The starting design is a helical minibinder of 83 residues, modeled against the nucleoid-associated protein DLM70_04055 from Chloroflexota.

Target sequence: MGAGWAEVRGVLNPKMLKQIEQMQADMMKAQEELGAVTVEGSAGGGAVVVVMNGHQQVQSVTIEPEFVDPEDVETLQDAIVAALTNAQDKAQELAQQRMGAATGGLSGLNLPGLP

Starting binder: SPPFLSPEDREELLRRLKELLREGRIEEVFEELRRAAEEYMARHGLSPGNPRAEFLMWIEVISVLIEAIREVMREEARRRRRQ

Predicted complex (target, then binder):
């Protein structure tokens, strides 16, 4: 019949729709901004530095020449992996912080069933 | 990166959300969004602990919700004008 529709009309209206649209626009903007922000991961006491953006795209790798030993390539390989992992962890934290702000917008709508 | 929802998955989610909205089952709408997001991430082999993948998936499923709400509101406006 129409009982459920009466509840929908009380909750879903043009103002509510506009708020959801604004929240989604804010989430899309946060997604775009993550591409412009960078973090730094390092290893080998700073001898290897990896720069990533908030989407975990590597921007640069810097290696001190004196850290490179042609007879010990394994140490360099391990440092590169460690620096990448360190950078990935920081990029993930940055993205989570930006997601938290956008997800807070979901909570601010006071819609039933939202986290 | 590739979209998480195929055109077919998007159409199915849209249809299900519109049915729930028409019936006034608002709490189930958001439960369905969460279920869909988890299912579609699993199909792409993405962990629930991947914040970037989860964020992108939520952007996409919210876009479907917006479309569903708009369509249901237009249907209701049309019905009222005819009466």
């Amino acid at each position: 019949m129409g009982a459920g529709w009466a509840e929908v009309r009380g909750v879903l209206n043009p103002k509510m729709l506009k708020q959801i649209e604004q929240m989604q626009a804010d989430m899309m903007k946060a997604q775009e901004e993550l591409g412009a922000v960078t973090v730094e991961g390092s290893a080998g006491g700073g001898a290897v530095v990896v720069v990533m953006n908030g989407h975990q795209q590597v921007q640069s790798v810097t290696i001190e020449p004196e850290f490179v030993d042609p007879e010990d390539v394994e140490t360099l390989q391990d440092a590169i992996v460690a620096a990448l992992t360190n950078a990935q962890d920081k990029a993930q934290e940055l993205a989570q912080q930006r997601m938290g702000a956008a997800t807070g917008g979901l909570s601010g709508l006071n819609l039933p069933g939202l986290p | 990166s590739p979209p998480f929802l195929s055109p077919e998955d998007r159409e199915e989610l849209l249809r299900r959300l519109k049915e729930l909205l028409r019936e006034g089952r608002i709490e189930e709408v958001f439960e369905e969004l969460r279920r869909a997001a988890e299912e579609y991430m699993a199909r792409h082999g993405l962990s629930p602990g991947n914040p970037r993948a989860e964020f992108l998936m939520w952007i996409e499923v919210i876009s479907v919700l917006i479309e569903a709400i708009r369509e249901v509101m237009r249907e209701e406006a049309r019905r009222r004008r005819r009466q």

All structures here are computed, and each verdict on binding is a prediction drawn from the modeled interface, not a measurement.

The binder's third helix makes most of the contacts. Its Phe55, Ile59, Ile62, Ile66 and Ile69 lie along a methionine-rich target helix, from around Gln31 back to Leu17, and its Arg70 forms a salt bridge with target Glu21. Binder Leu21, in the first helix, rests on target Leu12, while binder Phe30, in the second, meets the target's C-terminal tail.

## Step 1: Leu21Arg/Phe30Val

With Leu21Arg/Phe30Val, predicted binding goes down. Arg21 trades target Leu12 for Trp5. Val30 keeps target Leu111 but does not reach Gly113 and Leu114, as the phenyl ring does. Either loss of nonpolar packing could account for the drop, and the parent sequence stays.

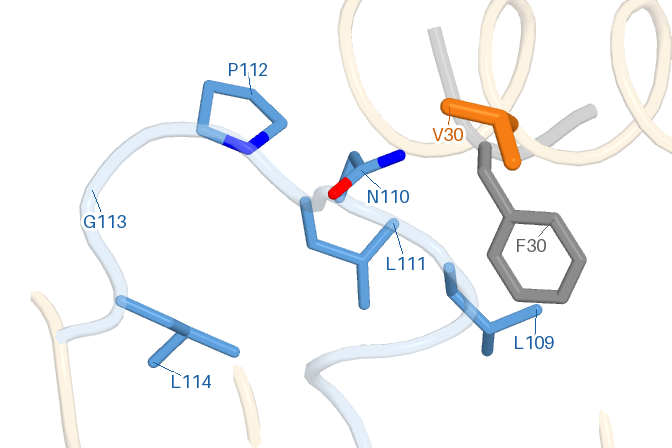
Phe30Val beside target Leu111, Gly113 and Leu114, with the old side chain gray, the new one orange and the target's residues blue. Here and below, any dashes link polar atoms that lie close in one sampled model; some don't hold up in repeat predictions, and the text doesn't count them.

## Step 2: Ile26Leu/Arg80His

Applied to the parent sequence, Ile26Leu/Arg80His is predicted to be binding-neutral. Leu26 reaches target Val11, where the isoleucine has no steady partner. His80 only grazes target Arg9, removing a close pairing of positive charges. Both changes look helpful chemically, so the contacts do not explain the flat result. Neither is kept.

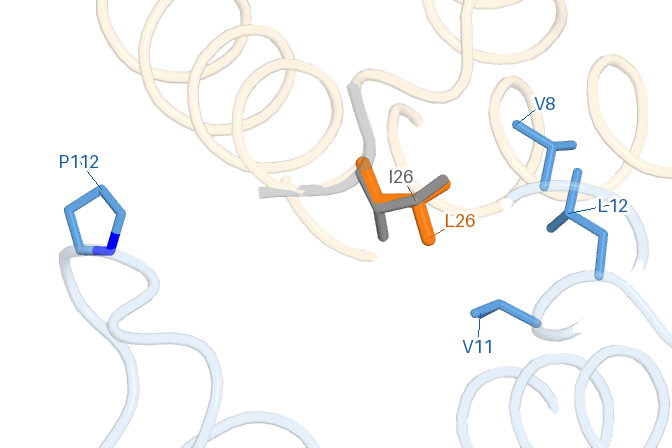
Ile26Leu near target Val8, Val11 and Leu12.

## Step 3: Glu23Asp/Gly24Thr

As a result of Glu23Asp/Gly24Thr, modeled affinity is neither gained nor lost. Neither acid at binder position 23 engages the target. Thr24 gives a binder loop a side chain to set against target Val8, but contacts with target Gln92 and Trp5 disappear elsewhere, perhaps offsetting it. The parent sequence stands.

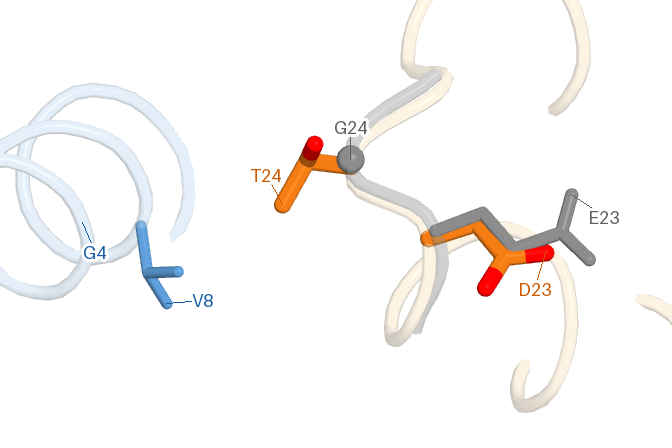
Glu23Asp/Gly24Thr with target Gly4 and Val8.

## Step 4: Leu21Ile/Val72Ala

The predicted call on Leu21Ile/Val72Ala is that it does essentially nothing to binding. Ile21 holds target Leu12 and adds Val8, while the shorter Ala72 all but lets go of target Trp5. This looks like an even exchange of nonpolar contact, and it is not carried forward.

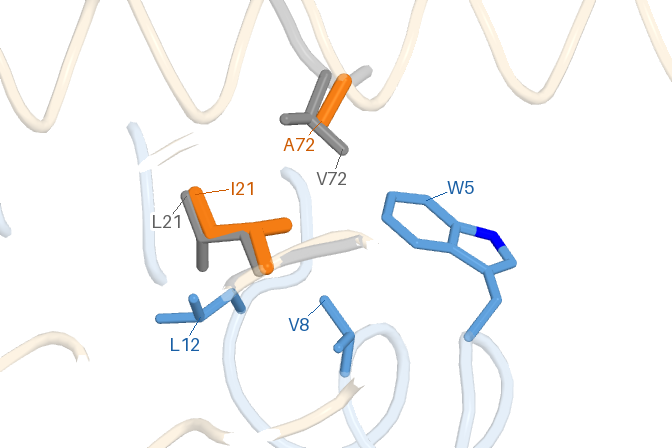
Leu21Ile/Val72Ala with target Trp5, Val8 and Leu12.

## Step 5: Glu23Ile/Arg52Gln

Glu23Ile/Arg52Gln on the binder leaves predicted binding flat against the parent sequence. Ile23 merely brushes target Gly4. Gln52 reproduces the arginine's hydrogen bond and packing with target His55, suggesting that this contact needs no positive charge. The pair is dropped.

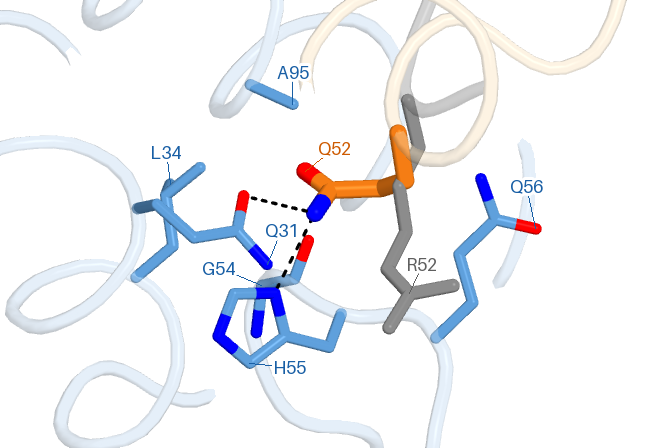
Arg52Gln near target His55 and Gln56.

## Step 6: Phe30Leu/Phe55Met

With Phe30Leu/Phe55Met, computed binding stays put. Leu30 moves its contact along the target's tail to Leu109. Met55 retains target Gln31 and Met99 and gains Leu34, but gives up Met27, Ala30 and Ala102. Flexible nonpolar side chains apparently can stand in for both rings. The parent sequence is unchanged.

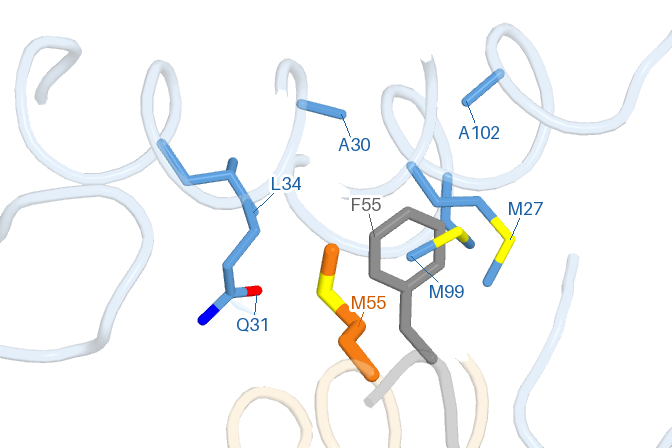
Phe55Met among target Met27, Gln31, Leu34 and Met99.

## Step 7: Val29Ala/Pro51Thr

Applied to the parent sequence, Val29Ala/Pro51Thr favors binding in the model. Binder position 29 has no steady target contact before or after. At the start of the third helix, Thr51 sits against target Ala95, whereas proline meets Gln92.

The whole pose shifts. Binder Arg34 reaches target Pro112 and binder Met73 reaches Leu17, while binder Val72 and Glu76 leave target Trp5. The gain may come from this reseating, and cannot be assigned to either mutation alone. Both enter the parent sequence.

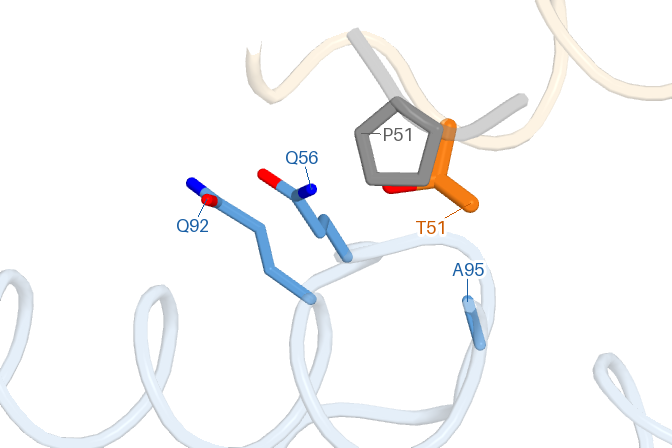
Pro51Thr near target Gln56, Gln92 and Ala95, with the old binder laid onto the new pose.

## Step 8: Ile26Val/Thr51Glu

Ile26Val/Thr51Glu brings no real gain or loss of predicted affinity. In the parent's pose, binder Ile26 lies against target Trp5, Gly10 and Leu12, whereas valine only skims Leu12 and Met16. Glu51 leaves target Ala95. The pose moves again, and a regained hydrogen bond from binder Arg52 to target His55 may help compensate. Neither mutation is taken up.

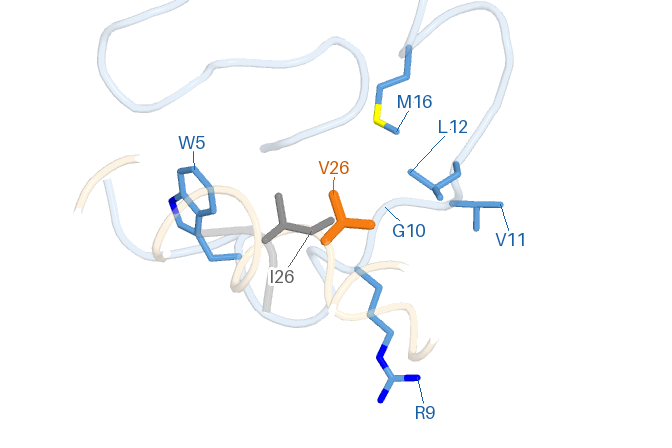
Ile26Val near target Trp5, Gly10, Leu12 and Met16.

## Step 9: Glu31Gln/Ile59Val

For Glu31Gln/Ile59Val, the prediction is no appreciable effect on binding. Binder position 31 stays out of the interface. Val59, though a carbon smaller, preserves the packing on target Gln24, Met27 and Met28, along with a backbone hydrogen bond to Gln24. Either branched side chain seems to fit, and the parent sequence remains.

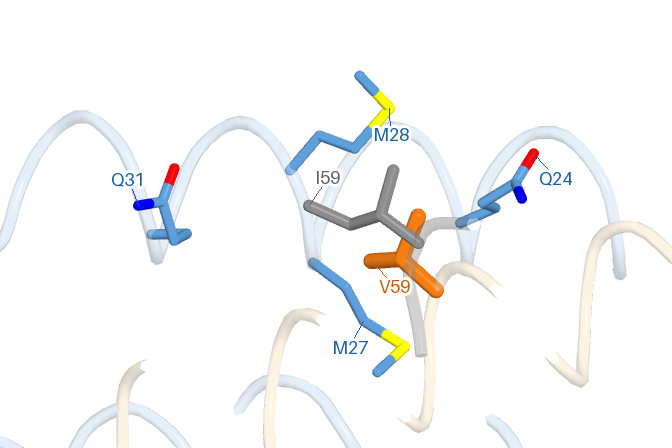
Ile59Val against target Gln24, Met27 and Met28.

## Step 10: Phe30Ile/Ile69Leu

Phe30Ile/Ile69Leu leaves modeled binding level with the parent sequence. Ile30 keeps target Leu109 and exchanges Ile20 for Leu111. Leu69 keeps target Leu17 but loses Leu12. Both sites remain nonpolar, which may be why the reshuffle is tolerated. It is not kept.

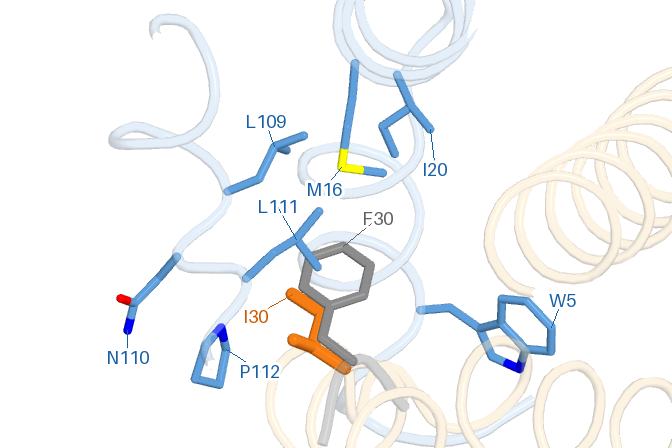
Phe30Ile near target Ile20, Leu109 and Leu111.

## Step 11: Ile59Val/Met73His

With Ile59Val/Met73His, predicted binding falls. Val59 again keeps the isoleucine's contacts. His73 hydrogen-bonds to the backbone of target Leu12 but loses the methionine's packing on Asn13, Pro14 and Leu17, and binder Arg70 also slips off Leu17.

Since Val59 is tolerated in step 9, histidine is the likelier cause. A new hydrogen bond apparently does not repay the lost nonpolar cover. The parent sequence stays.

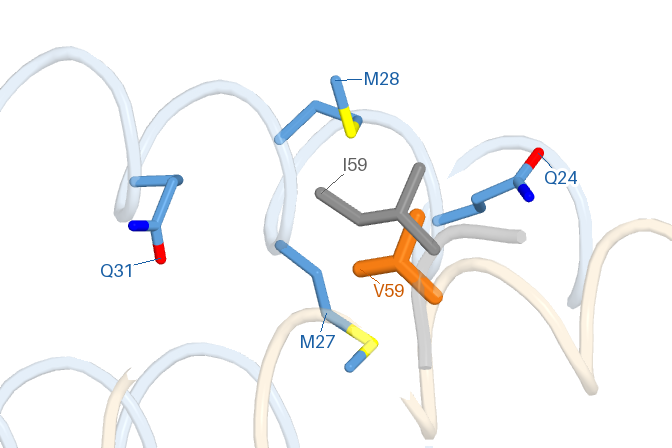
Ile59Val with target Gln24, Met27, Met28 and Gln31.

## Step 12: Ile26Val/Ile69Met

Ile26Val/Ile69Met is predicted to favor binding over the parent sequence. Val26 gives up target Trp5 and settles against Gly10, Val11, Leu12 and Met16. Met69 keeps target Leu12 and Leu17 and extends to Met16 and Ile20, plausibly because a long, unbranched side chain can follow this uneven hydrophobic surface.

Val26 sits much more loosely in step 8, so its fit seems to depend on its surroundings, and the two mutations may work together. Both are carried forward.

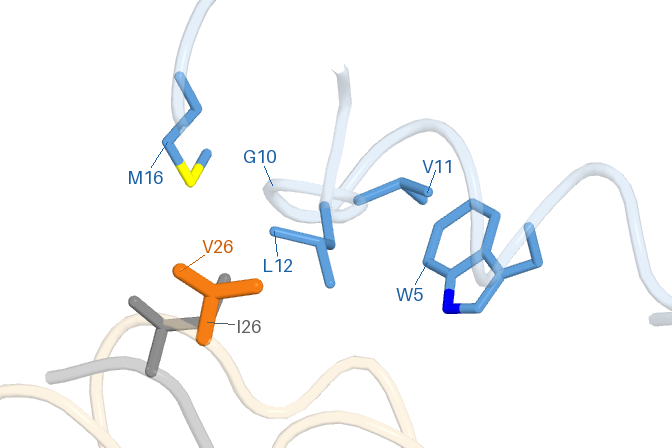
Ile26Val against target Gly10, Val11, Leu12 and Met16.

## Step 13: Phe55Asn/Ile62Thr

As a result of Phe55Asn/Ile62Thr, computed affinity is lost. Asn55 retains target Met99 but not the ring's contacts with Gln31, Leu34 and Ala95. Thr62 loses target Met23 and puts a hydroxyl beside Met27. Both mutations make a nonpolar contact smaller and more polar, and this step cannot separate their effects. The pair is discarded.

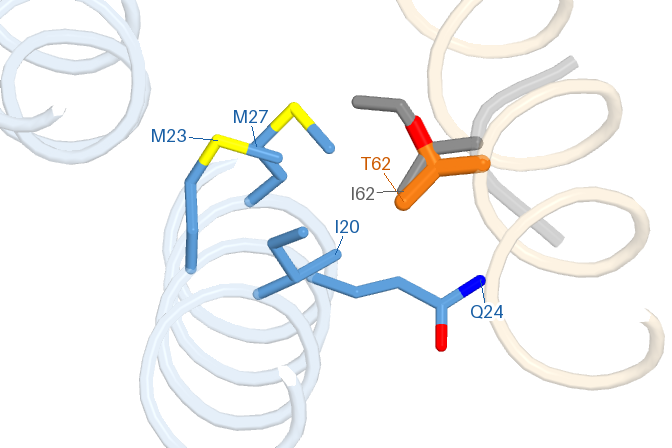
Ile62Thr near target Met23, Gln24 and Met27.

## Step 14: Leu56Val/Ile66Lys

The predicted call on Leu56Val/Ile66Lys is a large reduction in binding. Val56 scarcely reaches target Gln31, which the leucine contacts. Lys66 stays beside target Glu21 and hydrogen-bonds to Gln24, but abandons Ile20. Binder Phe30 loses Ile20 too, and binder Val26 comes off target Leu12 and Met16.

A charge at the edge of this hydrophobic cluster probably disrupts it, even with an acid nearby, though Val56 may contribute. Neither is kept.

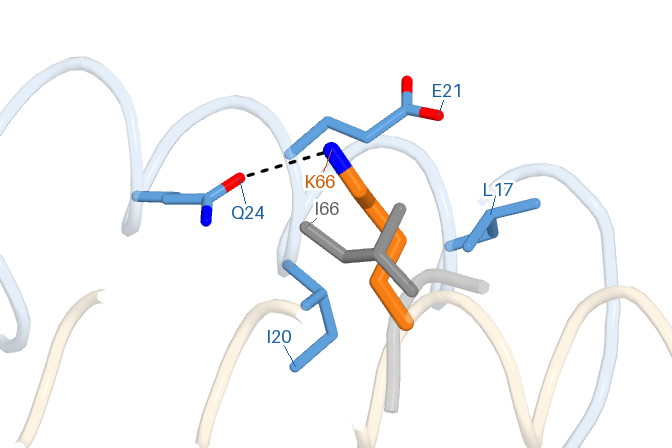
Ile66Lys among target Leu17, Ile20, Glu21 and Gln24.

## Step 15: Trp58Tyr/Ile62Lys

Trp58Tyr/Ile62Lys sends predicted binding far below that of the parent sequence. Binder Trp58 lies against Pro112, Gly113 and Leu114 in the target's tail, whereas the smaller tyrosine meets Met27 instead. Lys62 loses the isoleucine's snug fit on target Met23, Gln24 and Met27. Binder Phe30 and Arg34 also lose tail contacts.

The pair seems to loosen the hold on tail and helix at once, and the parent sequence stands.

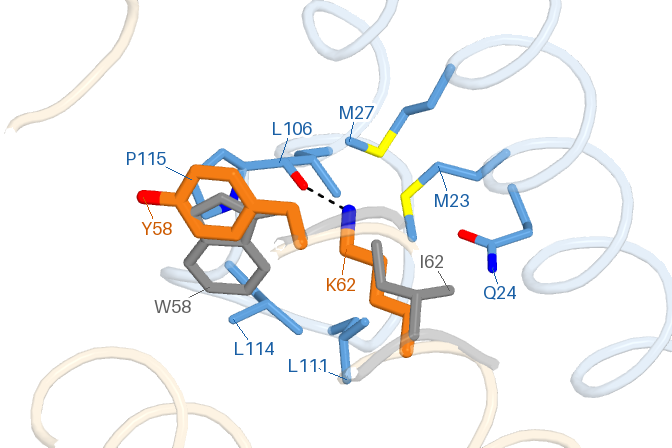
Trp58Tyr/Ile62Lys with target Met23, Gln24, Met27, Leu111 and Leu114.

## Step 16: Glu54Ile/Phe55Asn

With Glu54Ile/Phe55Asn, modeled binding goes up. Glu54 has no steady target partner, but isoleucine there rests on Gly113 in the tail. Asn55 again keeps only target Met99. Nearby, binder Thr51 gains a hydrogen bond to target Gln56 and binder Arg52 a backbone hydrogen bond to Gln31, while binder Glu38 reaches target Pro112.

Removing the ring may let this region settle differently, though neither mutation is tested alone. Because Asn55 appears here too, Thr62 becomes the stronger suspect in step 13. Ile54 and Asn55 join the parent sequence.

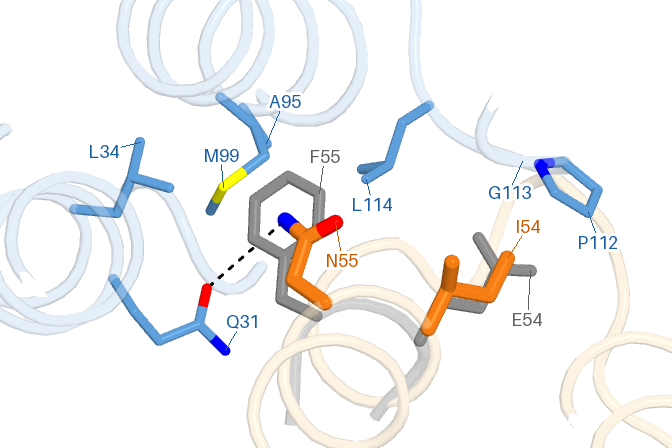
Glu54Ile/Phe55Asn with target Gln31, Met99, Pro112 and Gly113.

## Step 17: Leu21Arg/Leu56Tyr

Applied to the parent sequence, Leu21Arg/Leu56Tyr is binding-neutral by prediction. Arg21 nearly loses target Leu12, while Tyr56 meets target Gln31 as leucine does. Binder Val26 picks up target Trp5 and Val8, perhaps in compensation. Tolerance of Arg21 points toward Val30 as the problem in step 1, although the parent differs. The pair is not adopted.

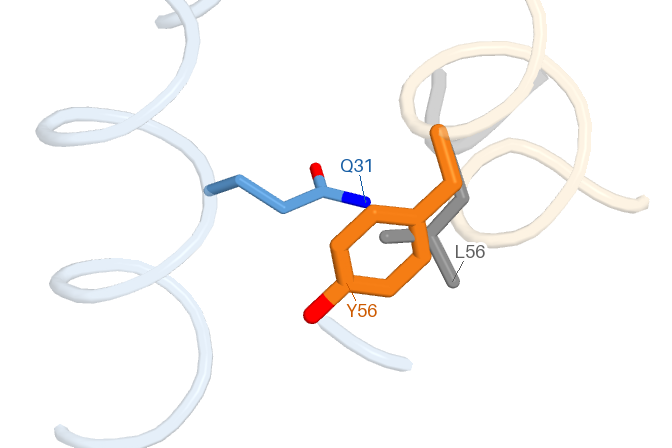
Leu56Tyr beside target Gln31.

## Step 18: Val26Leu/Ile62Leu

Val26Leu/Ile62Leu costs predicted affinity. Leu26 keeps target Met16 and gains Val8, but leaves Gly10, Val11 and Leu12. Leu62 keeps target Met23 and Met27 but loses Gln24, and the binder's hydrogen bonds to target Gln56 and Gln92 disappear. Both side chains remain hydrophobic, so shape is the likely issue at one site or both. Neither is kept.

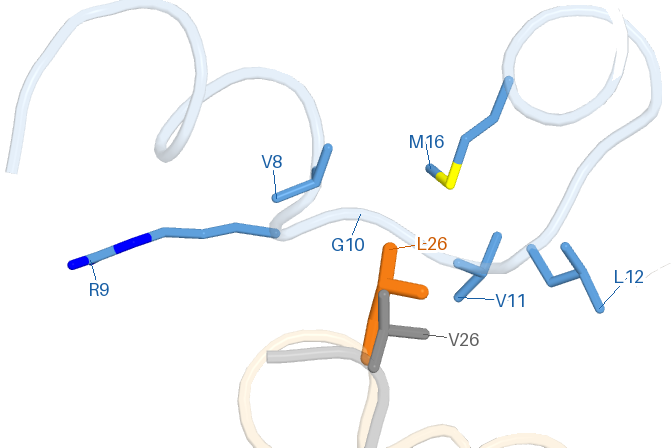
Val26Leu near target Val8, Gly10, Val11, Leu12 and Met16.

## What the target asks of a binder

The best design comes from step 16 and carries Ile26Val/Val29Ala/Pro51Thr/Glu54Ile/Phe55Asn/Ile69Met. It is predicted to bind far better than the starting design, with a confidently modeled interface.

Final binder: SPPFLSPEDREELLRRLKELLREGRVEEAFEELRRAAEEYMARHGLSPGNTRAINLMWIEVISVLIEAMREVMREEARRRRRQ

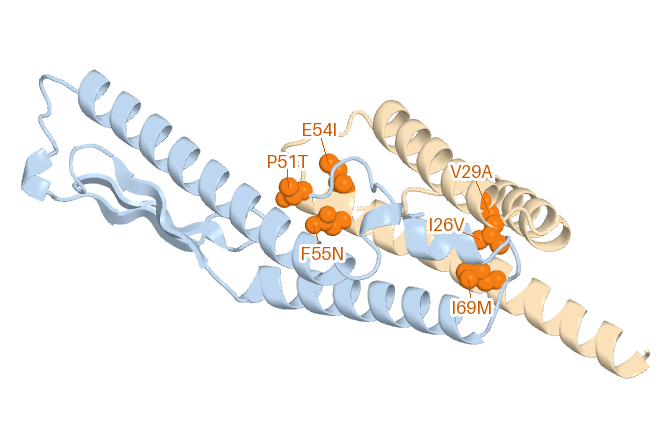
The final complex, with the target pale blue, the binder pale orange and the side chains that differ from the start as orange spheres.

The predictions favor a continuous nonpolar face along the target's Leu12 to Met28 stretch. On the binder, that means isoleucine or valine at 59, isoleucine at 62 and 66, flexible methionines at 69 and 73, and a compact valine at 26 alongside Met69. Binder Arg70 supplies a flanking salt bridge to target Glu21.

They also favor holding the target's tail, from Leu109 to Leu114. Binder Trp58 both covers it and hydrogen-bonds to the backbone of Pro112, supported by binder Arg34 and Ile54. Binder position 30 suits a sizable hydrophobe, with phenylalanine, leucine and isoleucine all tolerated.

Polar side chains fit at the start of the third helix, where binder Thr51 hydrogen-bonds to target Gln56 and binder Asn55 is accepted in company with Ile54.

The predictions argue against lysine at binder position 62 or 66, histidine at 73, and probably valine at 30 or tyrosine at 58. Every replacement of Ile62, even leucine, accompanies weaker predicted binding. These mutations all come in pairs, so individual blame is an inference, but new hydrogen bonds along the hydrophobic face do not appear to make up for lost packing.